The target, a NUDIX domain-containing protein from Streptomyces (possibly a single domain of it), had this sequence: MRVRPSARGLVLNESAEVLLLRAEDSTPVDPANPHLLHYWVTPGGGVKEGETAEQALIRELYEETGLVGVEIGGEVWLRELELDLPKHGRVRSHERYFLCRSRETRTTGEFMTDSEREVIKETRWWPLDELAASSEVVRPPGFVALVRAVLADGPPAVPLRIT

The starting design was a 70-residue minibinder: MRVRIEIKPGRIMELENGRYESLRFNYGEEIVKVFLRYVDADGEEWTYAFIKPSSEAKEFERKLRRKLRQ

Folding the sequences together gives this model.
């Protein structure tokens, strides 16, 4: 099974709201959750050949949200899972999550690729308390608790392995 | 070190009380990715990552490198 490296951002604004994308897949991408089509996810995606994780992250943020600048801090989480992706087939995704801060809150879908436009239906800055009280599905699981730990303790010296 | 960088019209990034480590430009056809790595006063490492149009990138790089040399 092919390993697919990915870079994702835990992107916080000055109000400590977290940036999430609403994904609405036409076919399930997570074999462990074969009924899951609609969920919120952090910005990010696959690391291309010749890219560093940071290069992939700023590119994905630009494409998905129109953000042109962020501060990238420490790596907070590592996540490994099998996915069945429309364009890549079955892969073992290796996701690296980086703490990011944005001083801009305005986002745009203007720079989304065609495939992103088919899947990403909404971009939202979520207050954590509101997200916690919602019935929304967020990936990775336990997201609010994970973010609160980062806010309370700062990025860990060694990234936390998550499921 | 104190550096002010205009990343787009009206948007200024300021670096204060930190130690500059490196500056890297990743040139693409339409956009350039810019990475300025620094260590803050608490020893935490950060990278300011931002995008410039390639048409502006050469002049921006010269100006920024001059500023970082003091």
């Amino acid at each position: 099974m092919r390993v697919r490296p990915s870079a994702r951002g835990l992107v916080l604004n000055e109000s400590a709201e977290v940036l999430l994308l609403r994904a609405e897949d036409s076919t399930p991408v997570d074999p462990a959750n074969p009924h899951l089509l609609h969920y919120w996810v952090t910005p990010g995606g696959g690391v291309k050949e010749g890219e560093t994780a940071e290069q992939a992250l700023i590119r994905e943020l630009y494409e998905e949200t129109g953000l042109v600048g962020v501060e990238i801090g420490g790596e907070v989480w590592l996540r490994e899972l099998e996915l069945d992706l429309p364009k890549h087939g079955r892969v073992r995704s290796h996701e690296r999550y980086f703490l990011c801060r944005s001083r801009e809150t305005r986002t745009t879908g203007e720079f989304m690729t065609d495939s992103e436009r088919e899947v990403i239906k909404e971009t939202r800055w979520w207050p954590l308390d509101e997200l916690a009280a919602s019935s929304e599905v967020v990936r990775p699981p336990g997201f609010v608790a994970l973010v609160r730990a980062v806010l309370a303790d700062g990025p860990p010296a060694v990234p936390l392995r998550i499921t | 070190m104190r550096v002010r960088i205009e990343i787009k019209p009206g948007r200024i990034m300021e670096l204060e009380n930190g130690r500059y480590e490196s500056l890297r430009f990743n040139y693409g056809e339409e956009i350039v990715k810019v990475f300025l790595r620094y260590v803050d006063a608490d020893g935490e490492e950060w990278t300011y990552a931002f995008i410039k149009p390639s048409s502006e990138a050469k002049e921006f790089e010269r100006k920024l490198r001059r500023k970082l040399r003091q």

The site combined a target helix, bearing Glu54, Gln55, Ile58 and Tyr62, with a strand running from Gly69 to Gly73. The binder's fifth strand lay alongside, its Thr47, Ala49 and Ile51 forming backbone hydrogen bonds with target Ile72, Val70 and Val68, respectively. Binder Trp46 rested on the target strand and nearby Leu99 and Arg101. From the binder's fourth strand, Lys33, Phe35 and Arg37 faced the helix, while binder Lys8 and Arg11 made salt bridges to Glu104 in a target loop. All structures here were computed, so every effect on binding is a prediction rather than a measurement.

The first design carried R24L, in the binder's third strand, and ranked far lower than the start. Arg24 had made no lasting contact with the target, yet with leucine the binder could not be placed reliably. The contacts did not explain this, and arginine stayed.

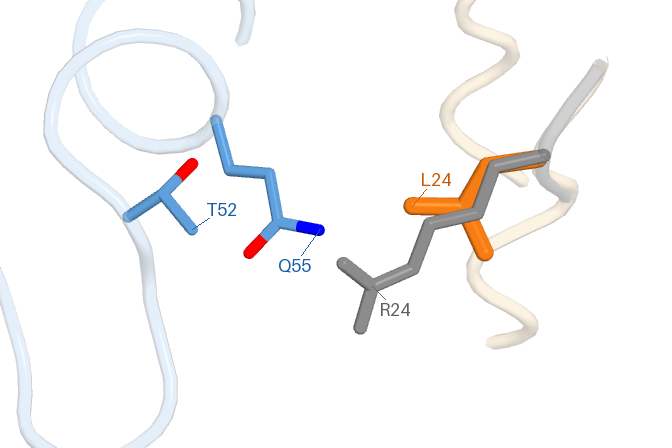
R24L with target Thr52 and Gln55, showing the old side chain in gray, the new one in orange and target residues in blue. The close-ups each come from a single predicted structure, whose polar contacts are dashed; the text follows the consensus of the predictions, so the two can differ.

Y20P and I31L together were predicted to be beneficial. Binder loop position 20 stayed clear of the target as either residue. In the fourth strand, Leu31 reached target Tyr62, which Ile31 had not, although binder Tyr48 lost its hydrogen bond to target Glu71. Leucine's different branching may have suited the aromatic ring, but neither edit was tested alone. Both entered the best design so far, on which subsequent edits were made.

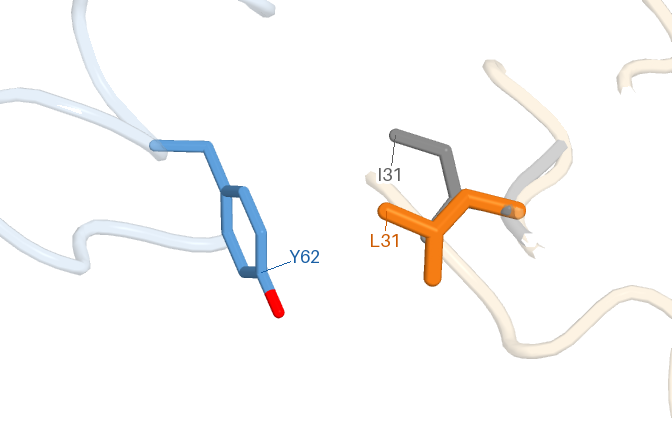
I31L beside target Tyr62.

A49V, in the fifth strand, was predicted to be strongly deleterious. Ala49 had nestled against target Ile58 and Ile72 while its backbone paired with Val70; the valine design had no dependable binding pose. Valine generally suits strands, but there was probably little room here for more than a methyl group. Alanine was kept.

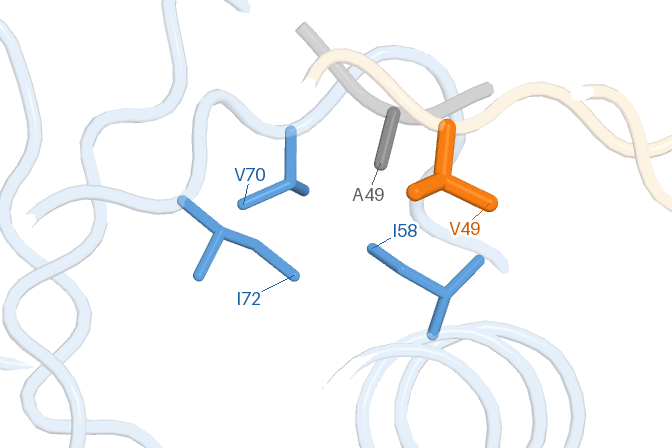
A49V among target Ile58, Val70 and Ile72.

A design combining N26L and I51V ranked far lower and was dropped. Binder position 26 touched target Gln55 before and after. Binder Val51 kept the backbone bond and the contact with target Tyr62, but leaned on Val68 in place of Ile58. The shorter side chain may have covered the helix less well, though Leu26 could have shared the blame.

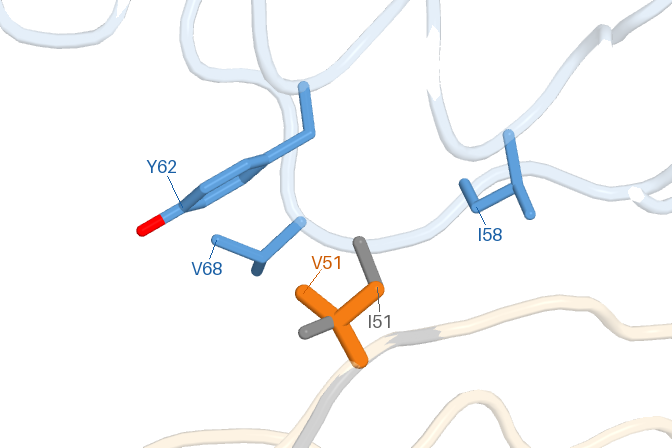
I51V with target Ile58, Tyr62 and Val68.

Q70R, at the binder's C-terminus, was predicted to be neutral. Neither glutamine nor arginine engaged the target, so the added charge had no evident partner. The hydrogen bond from binder Tyr48 to target Glu71 returned without apparent benefit, and the edit was not retained.

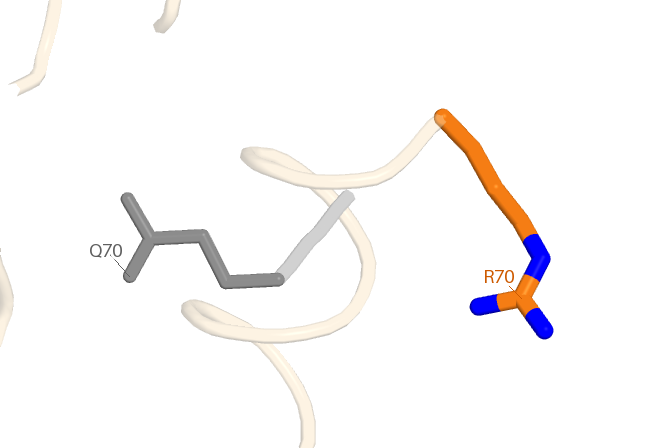
Q70R, with the old binder laid onto the new pose and no target residue near enough to draw.

With K33Q, the design ranked higher and became the best design so far. Lys33 had lain against target Gln55 and Ile58; glutamine preserved both contacts and added a hydrogen bond to the Gln55 backbone. A neutral amide may have suited this spot, near target Arg59, better than a positive charge. Elsewhere, binder Tyr48 regained its bond to target Glu71, while binder Asn26 eased away from target Gln55 and binder Tyr38 lost a hydrogen bond to target Arg101.

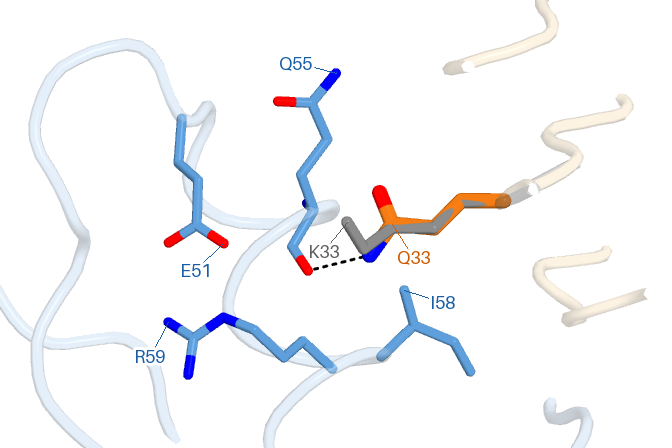
K33Q with target Glu51, Gln55, Ile58 and Arg59.

Y38R, in the fourth strand, ranked far lower. Tyr38 had hydrogen-bonded to target Glu71, and although arginine can pair with glutamate, this design gave no reliable complex. Repulsion from nearby target Arg101, or the loss of a ring, could have been responsible. Tyrosine remained.

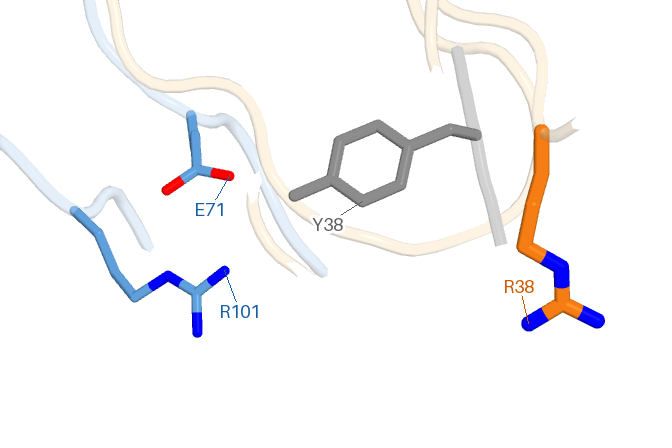
Y38R laid onto the earlier design's pose, with target Glu71 and Arg101.

The pair R11K and I51L left the ranking about where it was. Binder Lys11 still touched target Glu104 but lacked arginine's salt bridge. Binder Leu51 preserved the backbone bond and the contacts with target Ile58 and Tyr62, suggesting that an equally large hydrophobic group could serve. Binder Lys8 lost contact with target Val68, and binder Tyr48 exchanged its bond to target Glu71 for contact with Val70. Neither edit went forward.

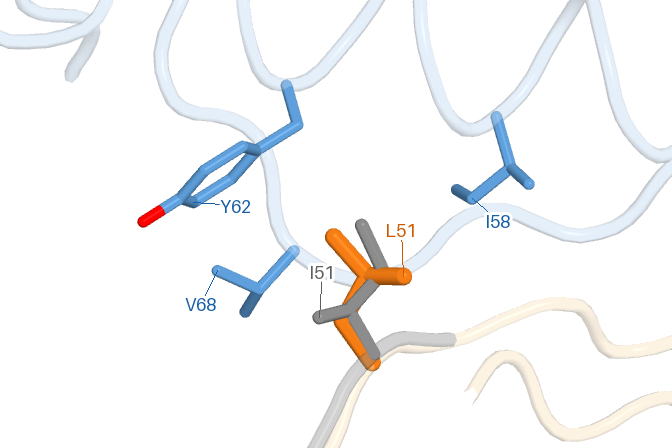
I51L with target Ile58, Tyr62 and Val68.

G18I was predicted to be strongly beneficial and joined the best design so far. Neither residue at this binder loop position made a persistent target contact. Elsewhere, however, binder Met13 settled against target Glu71 and Arg103, and binder Tyr38 against Glu71, while binder Tyr48 lost its hydrogen bond. Replacing flexible glycine with a branched residue may have constrained the loop and adjusted the neighboring strands, an indirect route to closer packing.

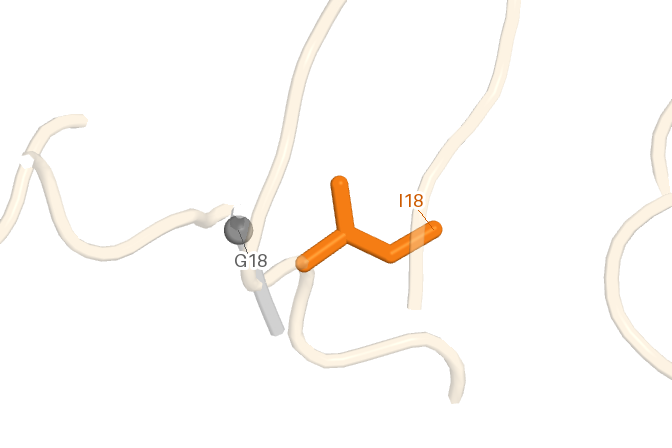
G18I, with the old binder superimposed on the new pose and no target residue within drawing range.

The I51G design ranked far lower and was set aside. Glycine maintained the backbone bond to target Val68 but had no side chain to cover Ile58 and Tyr62. Binder Thr47 also lost its contacts with target Glu54, and binder Met13 left target Arg103, although binder Ile7 now met Val68. Backbone pairing alone was apparently not enough at this end of the strand.

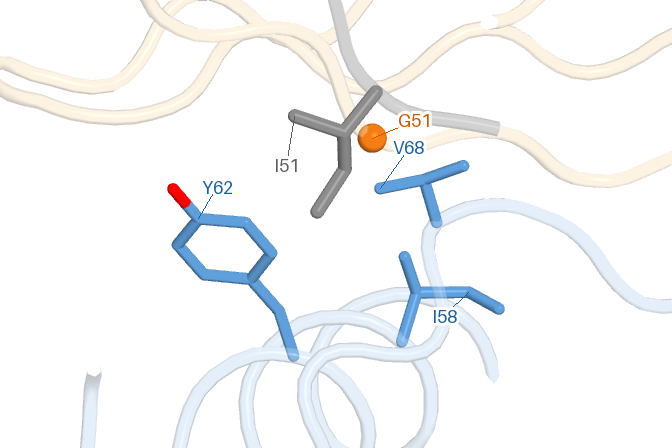
I51G with target Ile58, Tyr62 and Val68.

Together, R11Q and R37Q were predicted to be neutral. Binder Arg11 had bonded to the backbone of target Arg103 and formed a salt bridge with Glu104; Gln11 touched Glu104 and hydrogen-bonded to it instead. Binder Gln37 gave up the salt bridge to target Glu54, and binder Tyr48 slipped off target Glu71. These charge pairs seemed dispensable, perhaps because water competes well for such groups. Both arginines stayed.

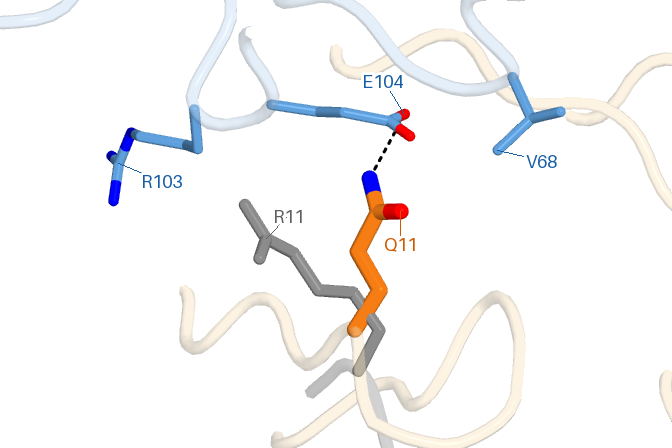
R11Q with target Val68, Arg103 and Glu104.

R11L ranked about level with the best design so far and was not adopted. Leucine still lay against target Glu104 but could make neither of arginine's polar interactions, further suggesting that they contributed little.

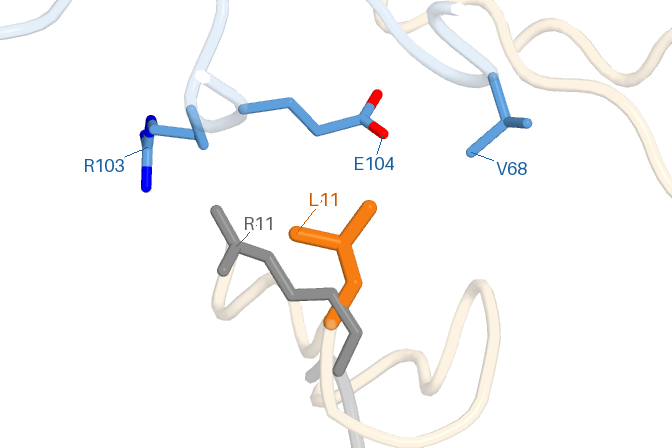
R11L with target Val68, Arg103 and Glu104.

For N26E, the prediction was neutral. Binder Asn26 had only grazed target Gln55, whereas the longer glutamate rested against it. That extra contact, apparently at the margin of the site, brought no clear advantage, so asparagine remained.

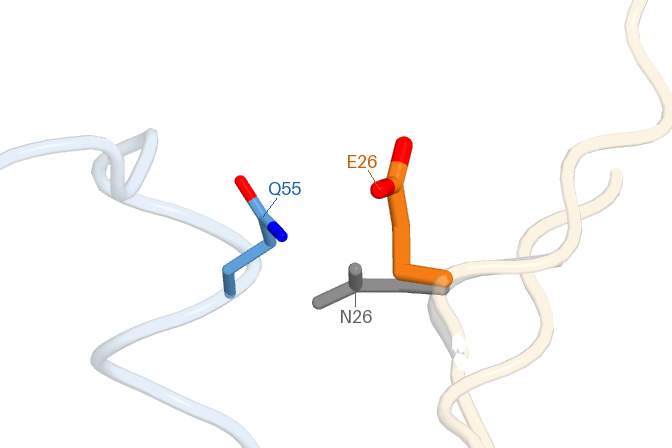
N26E beside target Gln55.

Y38H made little difference to the ranking and was left out. Histidine kept the hydrogen bond to target Glu71, though not tyrosine's packing, and binder Arg37 lost its salt bridge to target Glu54. Set beside Y38R, this suggested that a largely uncharged, hydrogen-bonding ring suited the position better than a long cationic side chain.

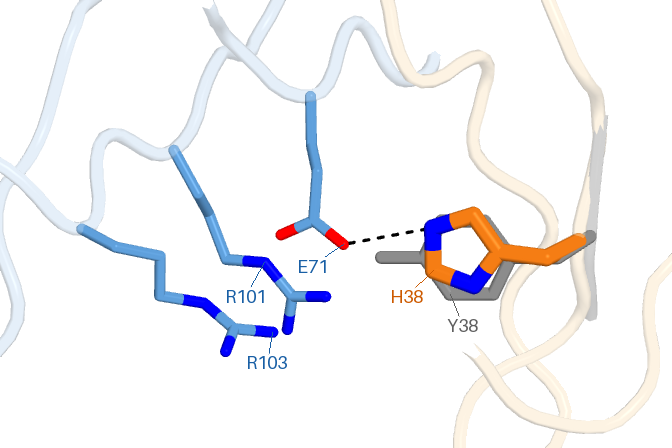
Y38H with target Glu71, Arg101 and Arg103.

When N26E was combined with F35W, the design ranked lower, and neither edit was kept. Binder Glu26 only brushed target Gln55. Binder Trp35 retained phenylalanine's contacts with target Glu54, Gln55 and Ile58 and reached Ile72 as well, but binder Arg37 and Thr47 both lost their hold on Glu54. Since N26E alone had been neutral, the bulky indole was the likelier cause, perhaps by crowding Glu54 away from its partners.

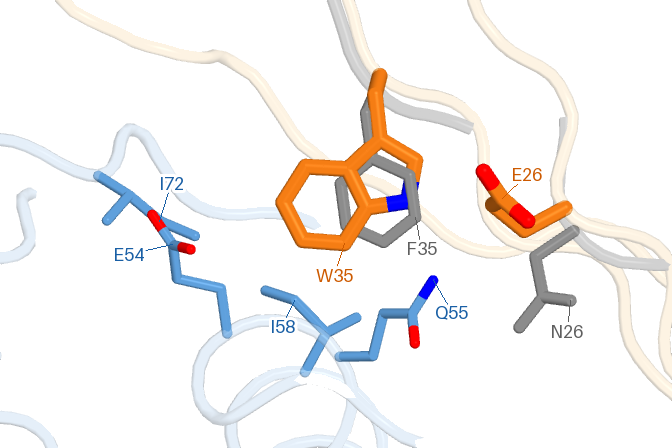
F35W and N26E with target Glu54, Gln55, Ile58 and Ile72.

F35M was predicted to be neutral. Methionine stayed against target Glu54 and Gln55 while losing Ile58. A flexible nonpolar chain thus seemed an adequate substitute for the ring, but Phe35 remained in the best design so far.

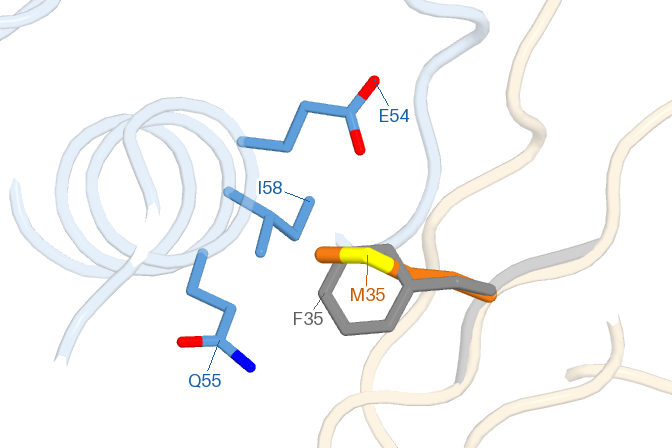
F35M with target Glu54, Gln55 and Ile58.

The charge reversal R11E ranked about the same and was not carried forward. Arginine's bonds to target Arg103 and Glu104 vanished, leaving binder Glu11 near the like charge of Glu104, and binder Tyr48 lost contact with target Glu71. Tolerance of even this pairing suggested a peripheral, solvent-screened position.

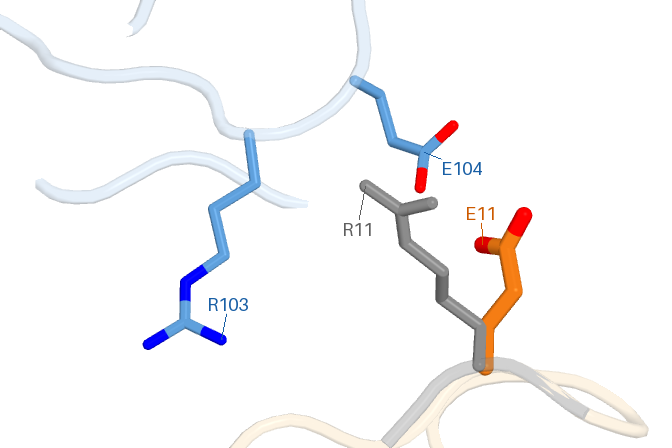
R11E with target Arg103 and Glu104.

R11N with F35H was predicted to be strongly deleterious, and both were discarded. Binder Arg11 had engaged the target loop and binder Phe35 the helix, but the new design had no trustworthy pose. Given the tolerance of position 11, suspicion fell on His35, whose smaller polar ring may have been a poor neighbor for target Ile58. Neither edit was tested alone, so this remained an inference.

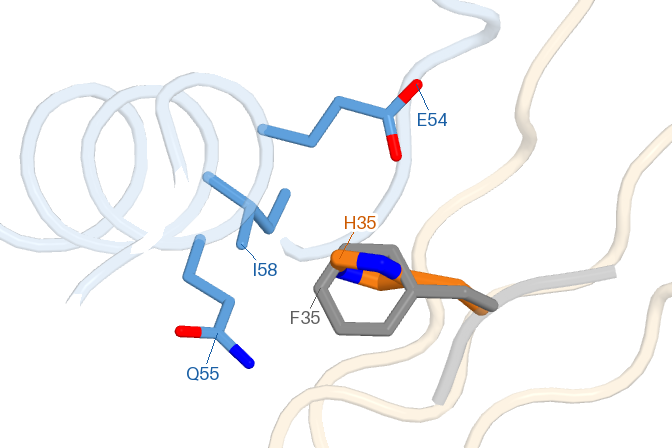
F35H laid onto the earlier design's pose, with target Glu54, Gln55 and Ile58.

The best design overall carried G18I, Y20P, I31L and K33Q, ranked far higher than the start, and had a confidently predicted interface. Its sequence was: MRVRIEIKPGRIMELENIRPESLRFNYGEELVQVFLRYVDADGEEWTYAFIKPSSEAKEFERKLRRKLRQ

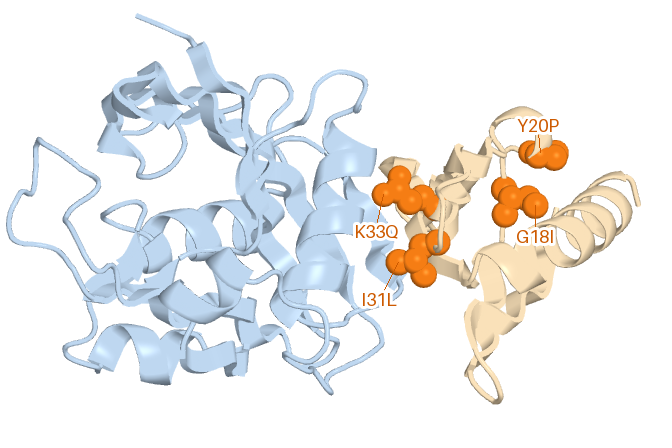
The whole final complex, with the target in pale blue, the binder in pale orange and side chains that differ from the start as orange spheres.

Against this target, the predictions favored a binder whose fifth strand paired with the target backbone through Thr47, Ala49 and Ile51, with Trp46 and Tyr48 packing alongside, although those aromatics were never varied. Around target Ile58, they favored carefully sized nonpolar side chains on the binder: alanine at 49, isoleucine or probably leucine at 51, and phenylalanine or methionine at 35. They also preferred glutamine at 33 to bond with the helix, tyrosine or histidine at 38 facing target Glu71, isoleucine in the loop at 18, and, as a pair, Pro20 and Leu31, the latter against target Tyr62.

The changes to avoid were valine at binder position 49, glycine at 51, arginine at 38 and leucine at 24, and probably also valine at 51 and tryptophan or histidine at 35, which appeared only in paired edits. The salt bridges from binder positions 11 and 37 seemed to matter much less to predicted binding than a close fit along the target's helix and strand.